# Mutating a nanobody against a DUF732 protein

The target was the DUF732 domain-containing protein of Mycobacteroides abscessus.

Target sequence: MIRSITAAVVLALAFSPKAFADALDDQFVEHLRSVGIKVADSHMLVGNTAKTVCQMSQMGYGRAILVGAVQQDYPEYSDQTAGRFVSVAINNYCPS

Starting nanobody, numbered sequentially along the chain: QVQLQESGGGLVQAGGSLRLSCAVSGSIVNRNIMDWYRQAPGKQRELVASLLGTGFTSYADSVKGRFTITRDNAKNTVYLQMNSLKPEDTAVYYCHAGPQLRLGWGDGDQYWGQGTQVTVSS

This is the structural model for those sequences.
Amino acid sequence: MIRSITAAVVLALAFSPKAFADALDDQFVEHLRSVGIKVADSHMLVGNTAKTVCQMSQMGYGRAILVGAVQQDYPEYSDQTAGRFVSVAINNYCPS
Amino acid sequence: QVQLQESGGGLVQAGGSLRLSCAVSGSIVNRNIMDWYRQAPGKQRELVASLLGTGFTSYADSVKGRFTITRDNAKNTVYLQMNSLKPEDTAVYYCHAGPQLRLGWGDGDQYWGQGTQVTVSS
Repeated sequence: MIRSITAAVVLALAFSPKAFADALDDQFVEHLRSVGIKVADSHMLVGNTAKTVCQMSQMGYGRAILVGAVQQDYPEYSDQTAGRFVSVAINNYCPS
Repeated sequence: QVQLQESGGGLVQAGGSLRLSCAVSGSIVNRNIMDWYRQAPGKQRELVASLLGTGFTSYADSVKGRFTITRDNAKNTVYLQMNSLKPEDTAVYYCHAGPQLRLGWGDGDQYWGQGTQVTVSS
């Protein structure tokens, strides 16, 4: 009885850092869209902004500067939209 | 390779003013978040002021209304104007270039100066 034919393929996918990073960015963009945020930039660049927001939050930058930083990359976002972006970014990329 | 060099620190009487300068050896002052931190003896380093490439500024509550962060892109320099100085402002002040957005983590675009001493006497 042969039961482990697919185990090696699953392990190979689990050890691909690029595929894992891409999946996190795709998940993040899906989350942004689910809360009504328009995303027209590449998923990687949007993810890069979000990862930096998380890093800045952990370095002690206050929410107002985080919102301003998002609006520097995405000046079309209102204060409210950029605030939602900040919240989703922290939820998706900051360790809990 | 980017280097930050602070200047303008010194001894000043309470109520006085001082202007710190941070000379940057690369064209990053309009891309990176530019910050001033300070560290008093026996205390953790604290963020004092931040300036985004857009011109947006943010200040610690303890310095709001007294300190102003600015930049001169042509001179590649960031300033901290410190007015109405108090003995509690005594610290080593550090210039910091924070991470660039959109480029993300991993390229190490974070830079620290070596610091300049500010001492406010009563």

All structures and effects on binding were computed rather than measured.

## 1. Mutant L52R

With L52R engineered into the binder's CDR2, the target was predicted to find it a much looser partner. In the parent, the best design so far, the leucine lay against target I65, G68 and A69, whereas the mutant could not be placed reliably. A long, charged side chain probably suited this nonpolar helical patch poorly, and leucine was retained.

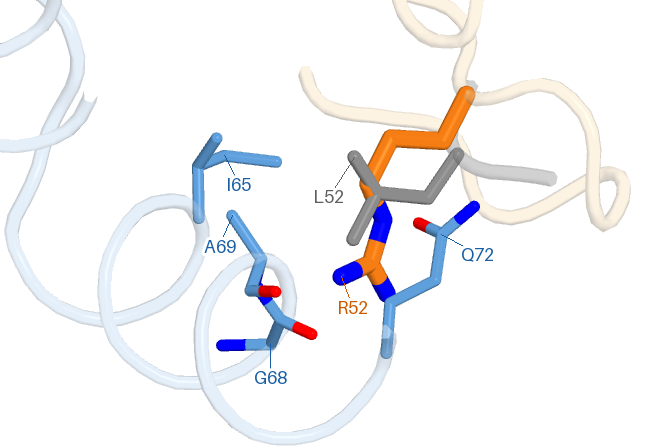
L52R, with the old side chain in gray, the new one in orange and target I65, G68, A69 and Q72 in blue. Only one of the repeated predictions is pictured each time, with dashes for its possible hydrogen bonds; only those that persist from model to model count as bonds in the text.

## 2. Mutant S58D

For the S58D mutant, the predicted strength of binding stayed about the same. Serine and aspartate both touched target I65 from this CDR2 position, and binder R102 gained a contact with target L45. The site appeared to tolerate a negative charge without profiting from it, and the mutation was not kept.

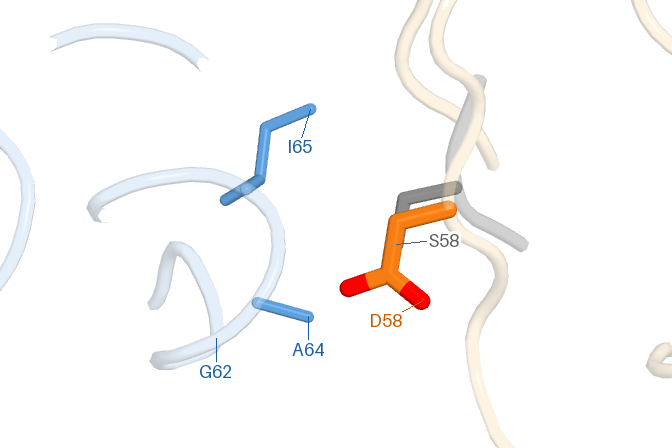
S58D beside target G62, A64 and I65.

## 3. Mutant G53D

The G53D mutant, modelled in complex with the target, was seemingly a much stronger binder. Like glycine, the CDR2 aspartate hydrogen-bonded to target Q72 through its backbone. Elsewhere, binder R31 gained packing with Q72 and a hydrogen bond to its backbone, and binder Y37 bonded to target Y61, while binder I33 and T54 lost packing with target M56 and Q72, respectively. Aspartate may have helped indirectly, by favoring a different loop arrangement. This mutant became the parent.

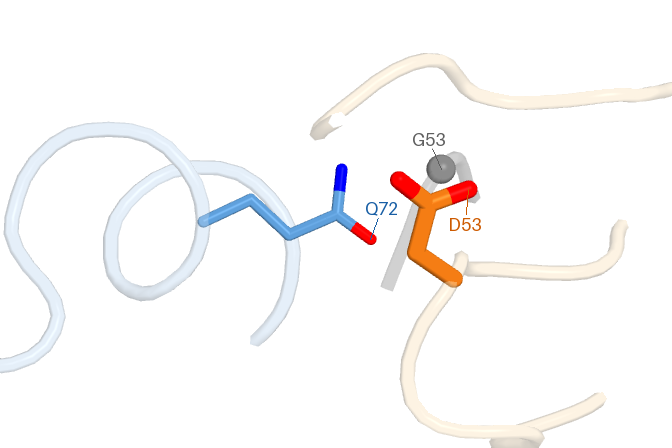
G53D beside target Q72.

## 4. Mutant R102N

In the R102N mutant, the binder's predicted hold on the target was far weaker. The CDR3 arginine had formed a salt bridge with target D41, rested against target L45 and D73, and hydrogen-bonded through its backbone to target N48 and D73. Asparagine gave no dependable model of the complex, presumably lacking the reach and charge for this acidic region. Arginine stayed.

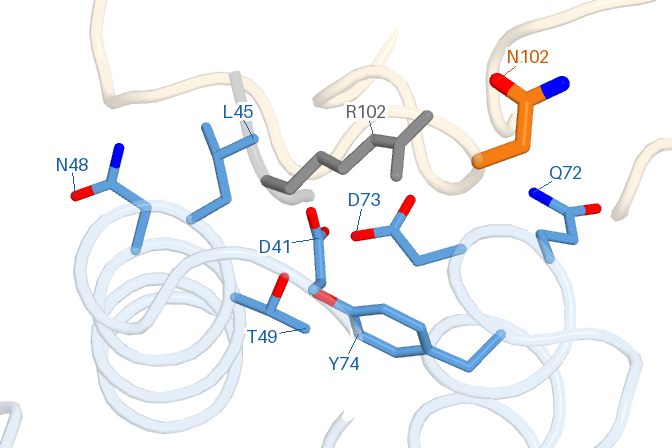
R102N laid onto the parent's pose, near target D41, L45, N48 and D73.

## 5. Mutant T54S

Once the binder acquired T54S, the complex was expected to be much less stable. The CDR2 threonine had only grazed target Q72, whereas serine packed against it and formed a backbone hydrogen bond. However, binder R31 lost its packing and hydrogen bonds with the same glutamine. A local gain may thus have come at a neighboring loop's expense, and the mutation was discarded.

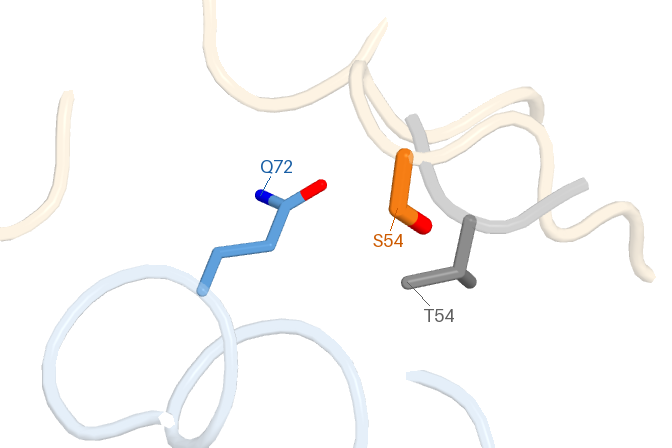
T54S next to target Q72.

## 6. Mutant R31N

With R31N engineered into CDR1, the target was predicted to find the binder an essentially unchanged partner. Asparagine still packed against target Q72 and bonded to its backbone, but lacked arginine's contact with target P75 and the bond from its own backbone to Q72. Binder T54 gained packing and a backbone hydrogen bond with Q72, perhaps compensating. The parent kept R31.

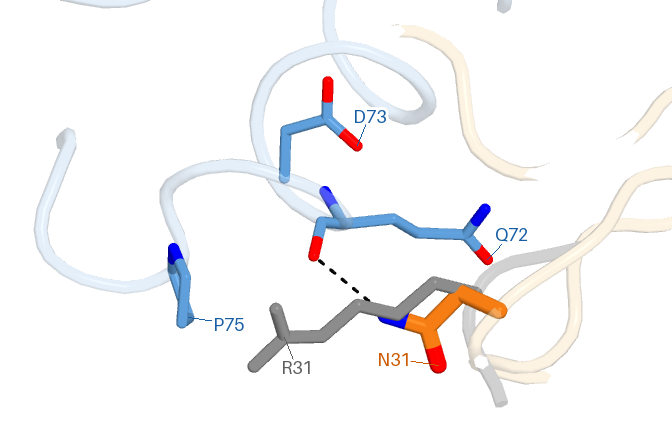
R31N with target Q72, D73 and P75.

## 7. Mutant S50N

For the S50N mutant, the computed strength of binding shrank. The CDR2 serine had touched target I65, and asparagine reached target Y61 as well. Binder T54 engaged target Q72, but binder R31 lost its contacts there. The larger side chain may have nudged the binder out of its preferred seating, and serine was retained.

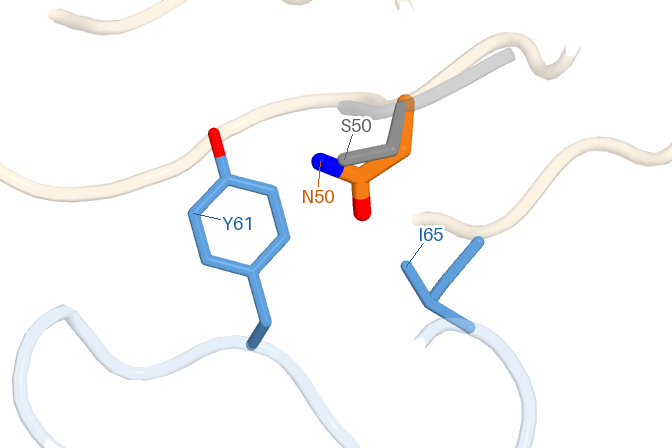
S50N beside target Y61 and I65.

## 8. Mutant Q110V

Modelled with the target, the Q110V mutant appeared to be a weaker binder. The CDR3 glutamine had only brushed target Q55 and M59. Valine packed against M59, and binder T54 and P99 also gained packing, but hydrogen bonds from binder R31 to target Q72 and binder Y37 to target Y61 disappeared. The added packing seemingly did not repay these losses, so the parent stood.

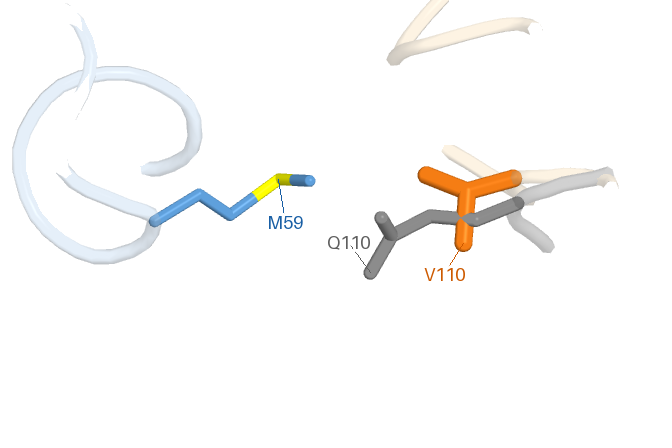
Q110V near target M59, with the parent laid onto the new pose.

## 9. Mutant D53Q

In the D53Q mutant, the binder's modelled hold was much weaker. Glutamine preserved the backbone hydrogen bond to target Q72, but binder R31 let go of that residue, while binder I33 and T54 regained their original packing. This partly reversed the changes seen with G53D, suggesting that the earlier benefit required more than simply replacing glycine. Aspartate stayed.

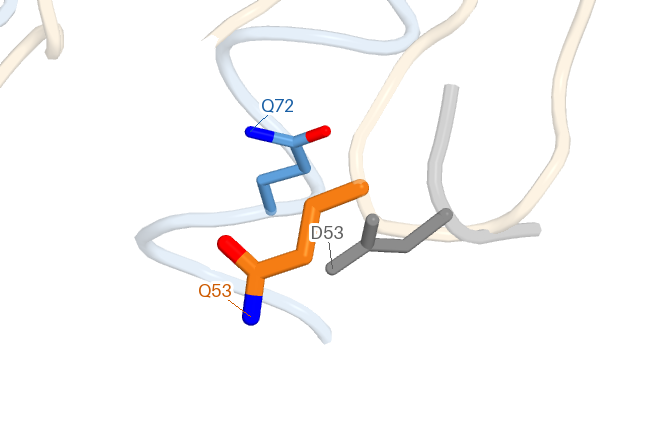
D53Q next to target Q72.

## 10. Mutant S50L

With the binder carrying S50L, the complex was expected to be far less stable. Serine had fitted against target I65, but leucine yielded no trustworthy binding arrangement. Although a hydrophobic residue would ordinarily suit an isoleucine neighbor, there was probably too little room here. The mutation was dropped.

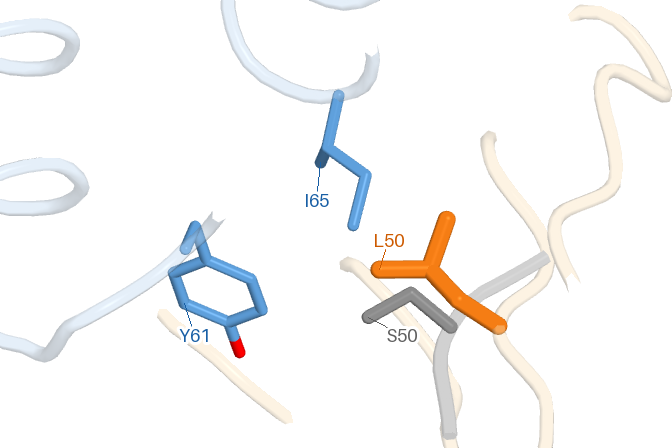
S50L with target Y61 and I65.

## 11. Mutant N32I

With N32I engineered into CDR1, the target was predicted to find the binder a tighter partner. Asparagine had made a backbone hydrogen bond to target Q72, whereas isoleucine packed against target A69 and Q72. Binder L101 also reached target V70, although binder R31 and L52 gave up contacts with Q72. Better nonpolar coverage of this helix plausibly outweighed those losses. N32I joined G53D in the new parent.

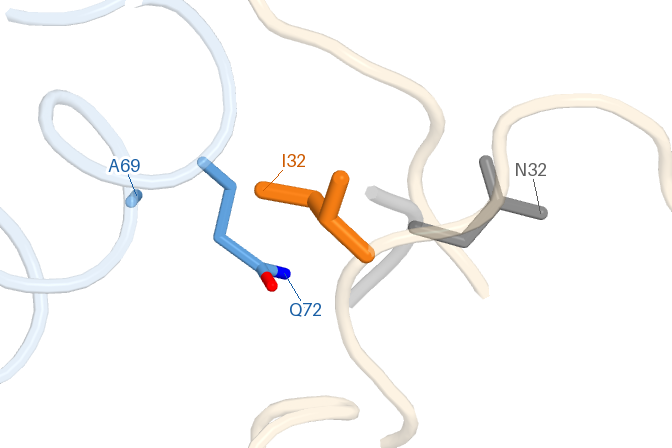
N32I beside target A69 and Q72.

## 12. Mutant R102K

For the R102K mutant, the predicted strength of binding fell. Lysine preserved the salt bridge to target D41, the backbone hydrogen bonds and the packing on target L45 and D73, and added a contact with target Y74. Binder L101, however, lost target V70. Positive charge alone seemed insufficient, perhaps because arginine's longer, flat-ended side chain fitted better. The parent was unchanged.

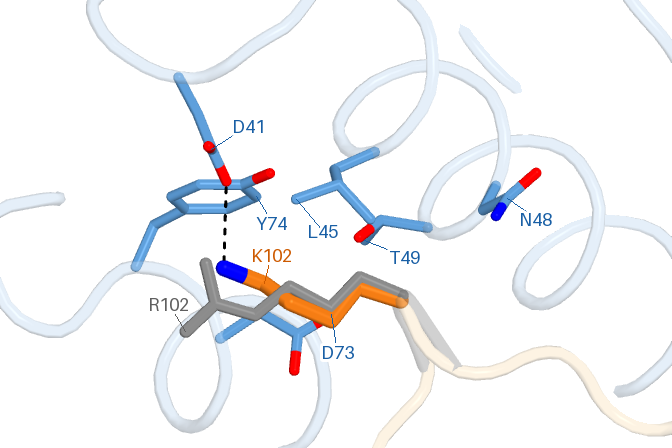
R102K among target D41, L45, N48, D73 and Y74.

## 13. Mutant S50F

The S50F mutant, modelled on the target, was seemingly a far weaker binder. Phenylalanine touched target I65 as serine had, but binder L52 lost its contact with I65, and binder L101 left target V70. Together with asparagine and leucine, this suggested a tight space in which bulk carried a cost. Serine again remained.

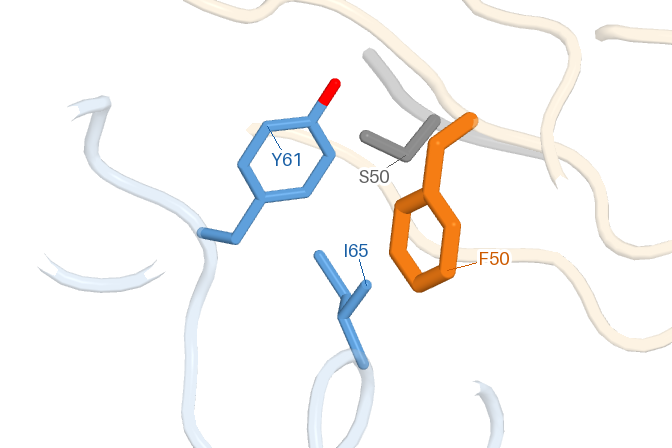
S50F near target Y61 and I65.

## 14. Mutant L52S

In the L52S mutant, the binder's computed hold was far weaker. Leucine had covered target I65, G68 and A69, whereas serine scarcely reached I65 and G68. Binder Y37, F56 and L101 also lost packing, despite new contacts from binder R31 and S50. Since arginine had fared badly too, the position appeared to need a nonpolar side chain, and leucine was kept.

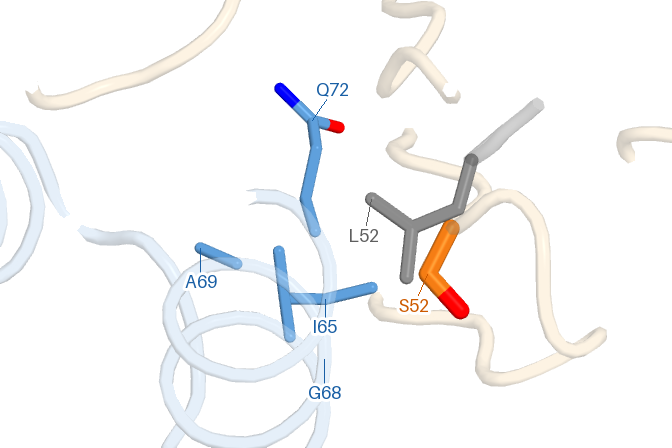
L52S with target I65, G68, A69 and Q72.

## 15. Mutant G104D

Once the binder acquired G104D, the complex was predicted to be much less stable. The CDR3 glycine had skimmed target T52, and aspartate only skimmed target N48. Binder W105 gained packing with target Q55, but binder Y37 lost its hydrogen bond and packing with target Y61, and binder L52 left target A69. Glycine may have allowed a loop shape that supported these other contacts, and it was retained.

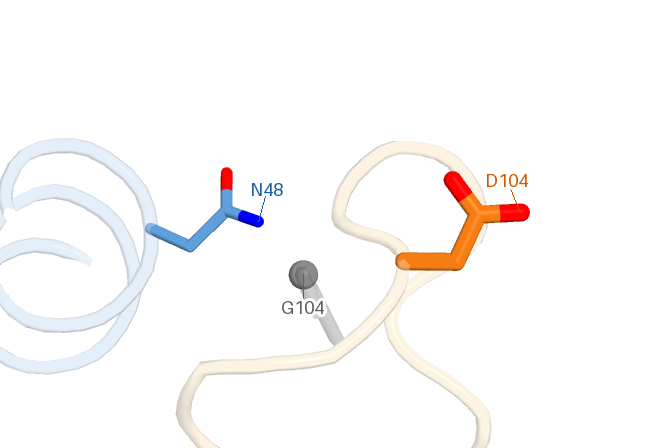
G104D near target N48, with the parent laid onto the new pose.

## 16. Mutant D53S

With D53S engineered into the binder, the target was expected to find it a looser partner. In this parent, aspartate made only marginal contact with target Q72, whereas serine hydrogen-bonded to it through both backbone and side chain. The contacts therefore did not explain the decline. The mutation was not carried forward.

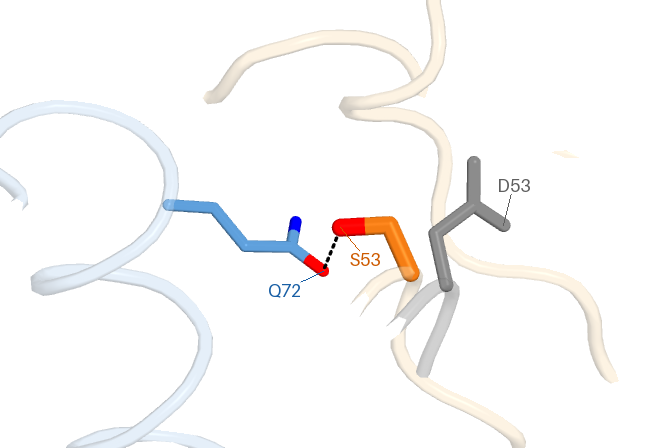
D53S beside target Q72.

## 17. Mutant R102Y

For the R102Y mutant, the predicted strength of binding shrank sharply. Arginine had linked target D41, L45, N48 and D73, but no reliable placement emerged with tyrosine. Both neutral replacements had now cost more than lysine, suggesting that this region favored a long, positively charged side chain. Arginine stayed in the parent.

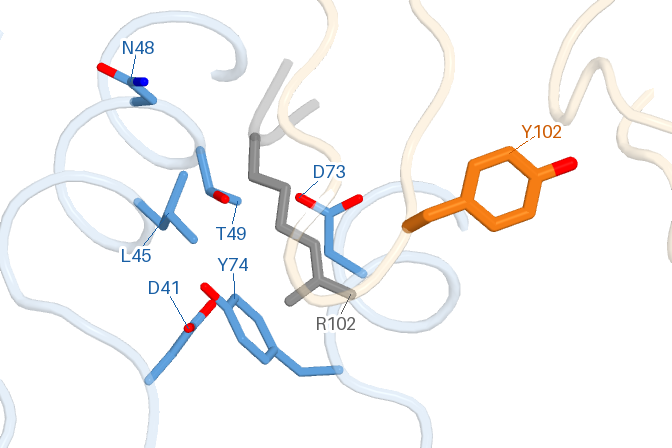
R102Y laid onto the parent's pose, near target D41, L45, N48 and D73.

## 18. Mutant Q100I

Modelled in the complex, the Q100I mutant was seemingly a stronger binder. The CDR3 glutamine had hardly touched target Q72 and D73, whereas isoleucine packed against D73, with no contact changes elsewhere. Even an acidic residue offers carbon atoms for packing, and the branched side chain may have met them more snugly. This mutant became the parent.

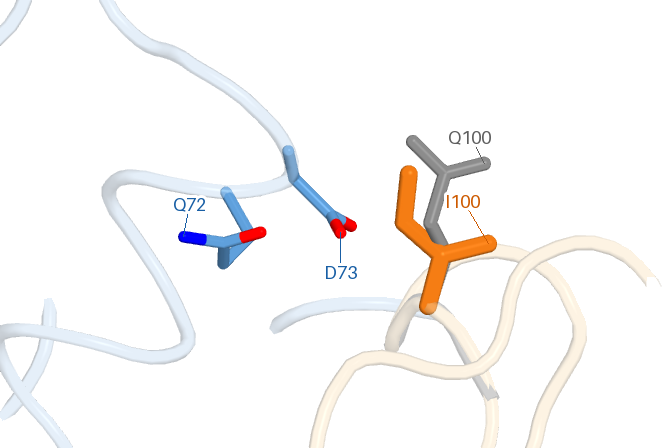
Q100I beside target Q72 and D73.

## 19. Mutant I33N

In the I33N mutant, the binder's predicted hold was much weaker. The CDR1 isoleucine had rested against target Y61, and with asparagine the complex could not be modelled with confidence. A polar amide was probably a poor substitute for hydrophobic packing against the aromatic ring. Isoleucine was retained.

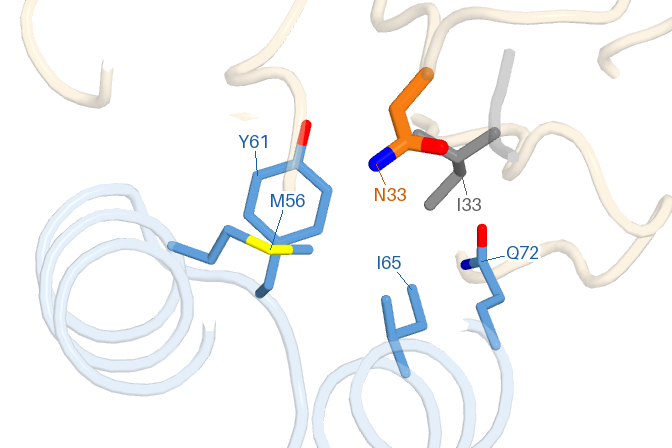
I33N with target M56, Y61, I65 and Q72.

## The final design

The best design combined G53D, N32I and Q100I. It was predicted to bind far better than the starting nanobody, and its interface was modelled with confidence.

Final sequence: QVQLQESGGGLVQAGGSLRLSCAVSGSIVNRIIMDWYRQAPGKQRELVASLLDTGFTSYADSVKGRFTITRDNAKNTVYLQMNSLKPEDTAVYYCHAGPILRLGWGDGDQYWGQGTQVTVSS

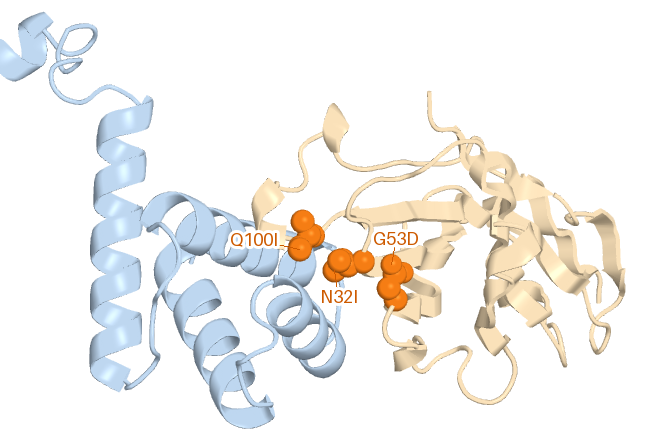
The final complex, with the target in pale blue, the binder in pale orange and the side chains changed by N32I, G53D and Q100I as orange spheres.

## What the predictions favored

The predictions favored nonpolar side chains along the target helix that carried I65, G68, A69, Q72 and D73. Binder L52 tolerated neither replacement tried, and isoleucines at binder positions 32 and 100 extended the packing. Target Y61 formed another focus, with hydrophobic contact from binder I33 and L47 and hydrogen bonds from binder D35, Y37 and H96. Of that group, only I33 was tested. Binder F56, L101 and W105 also packed against the target but were never mutated.

At binder position 102, arginine was preferred, even over lysine. Its salt bridge to target D41 appeared in earlier models but not in the final one, where it still engaged target L45, N48 and D73. At binder position 53, aspartate outperformed glycine, glutamine and serine, although its direct contacts did not show why.

Within the binder, the predictions argued against enlarging S50, putting polar residues at 33 or 52, or removing the charge at 102. They also favored keeping T54, G104 and Q110, each tested against a single alternative, while R31N and S58D made little difference. A new contact at the mutated site was an unreliable guide on its own, since several mutants gained one and were still predicted to bind more weakly.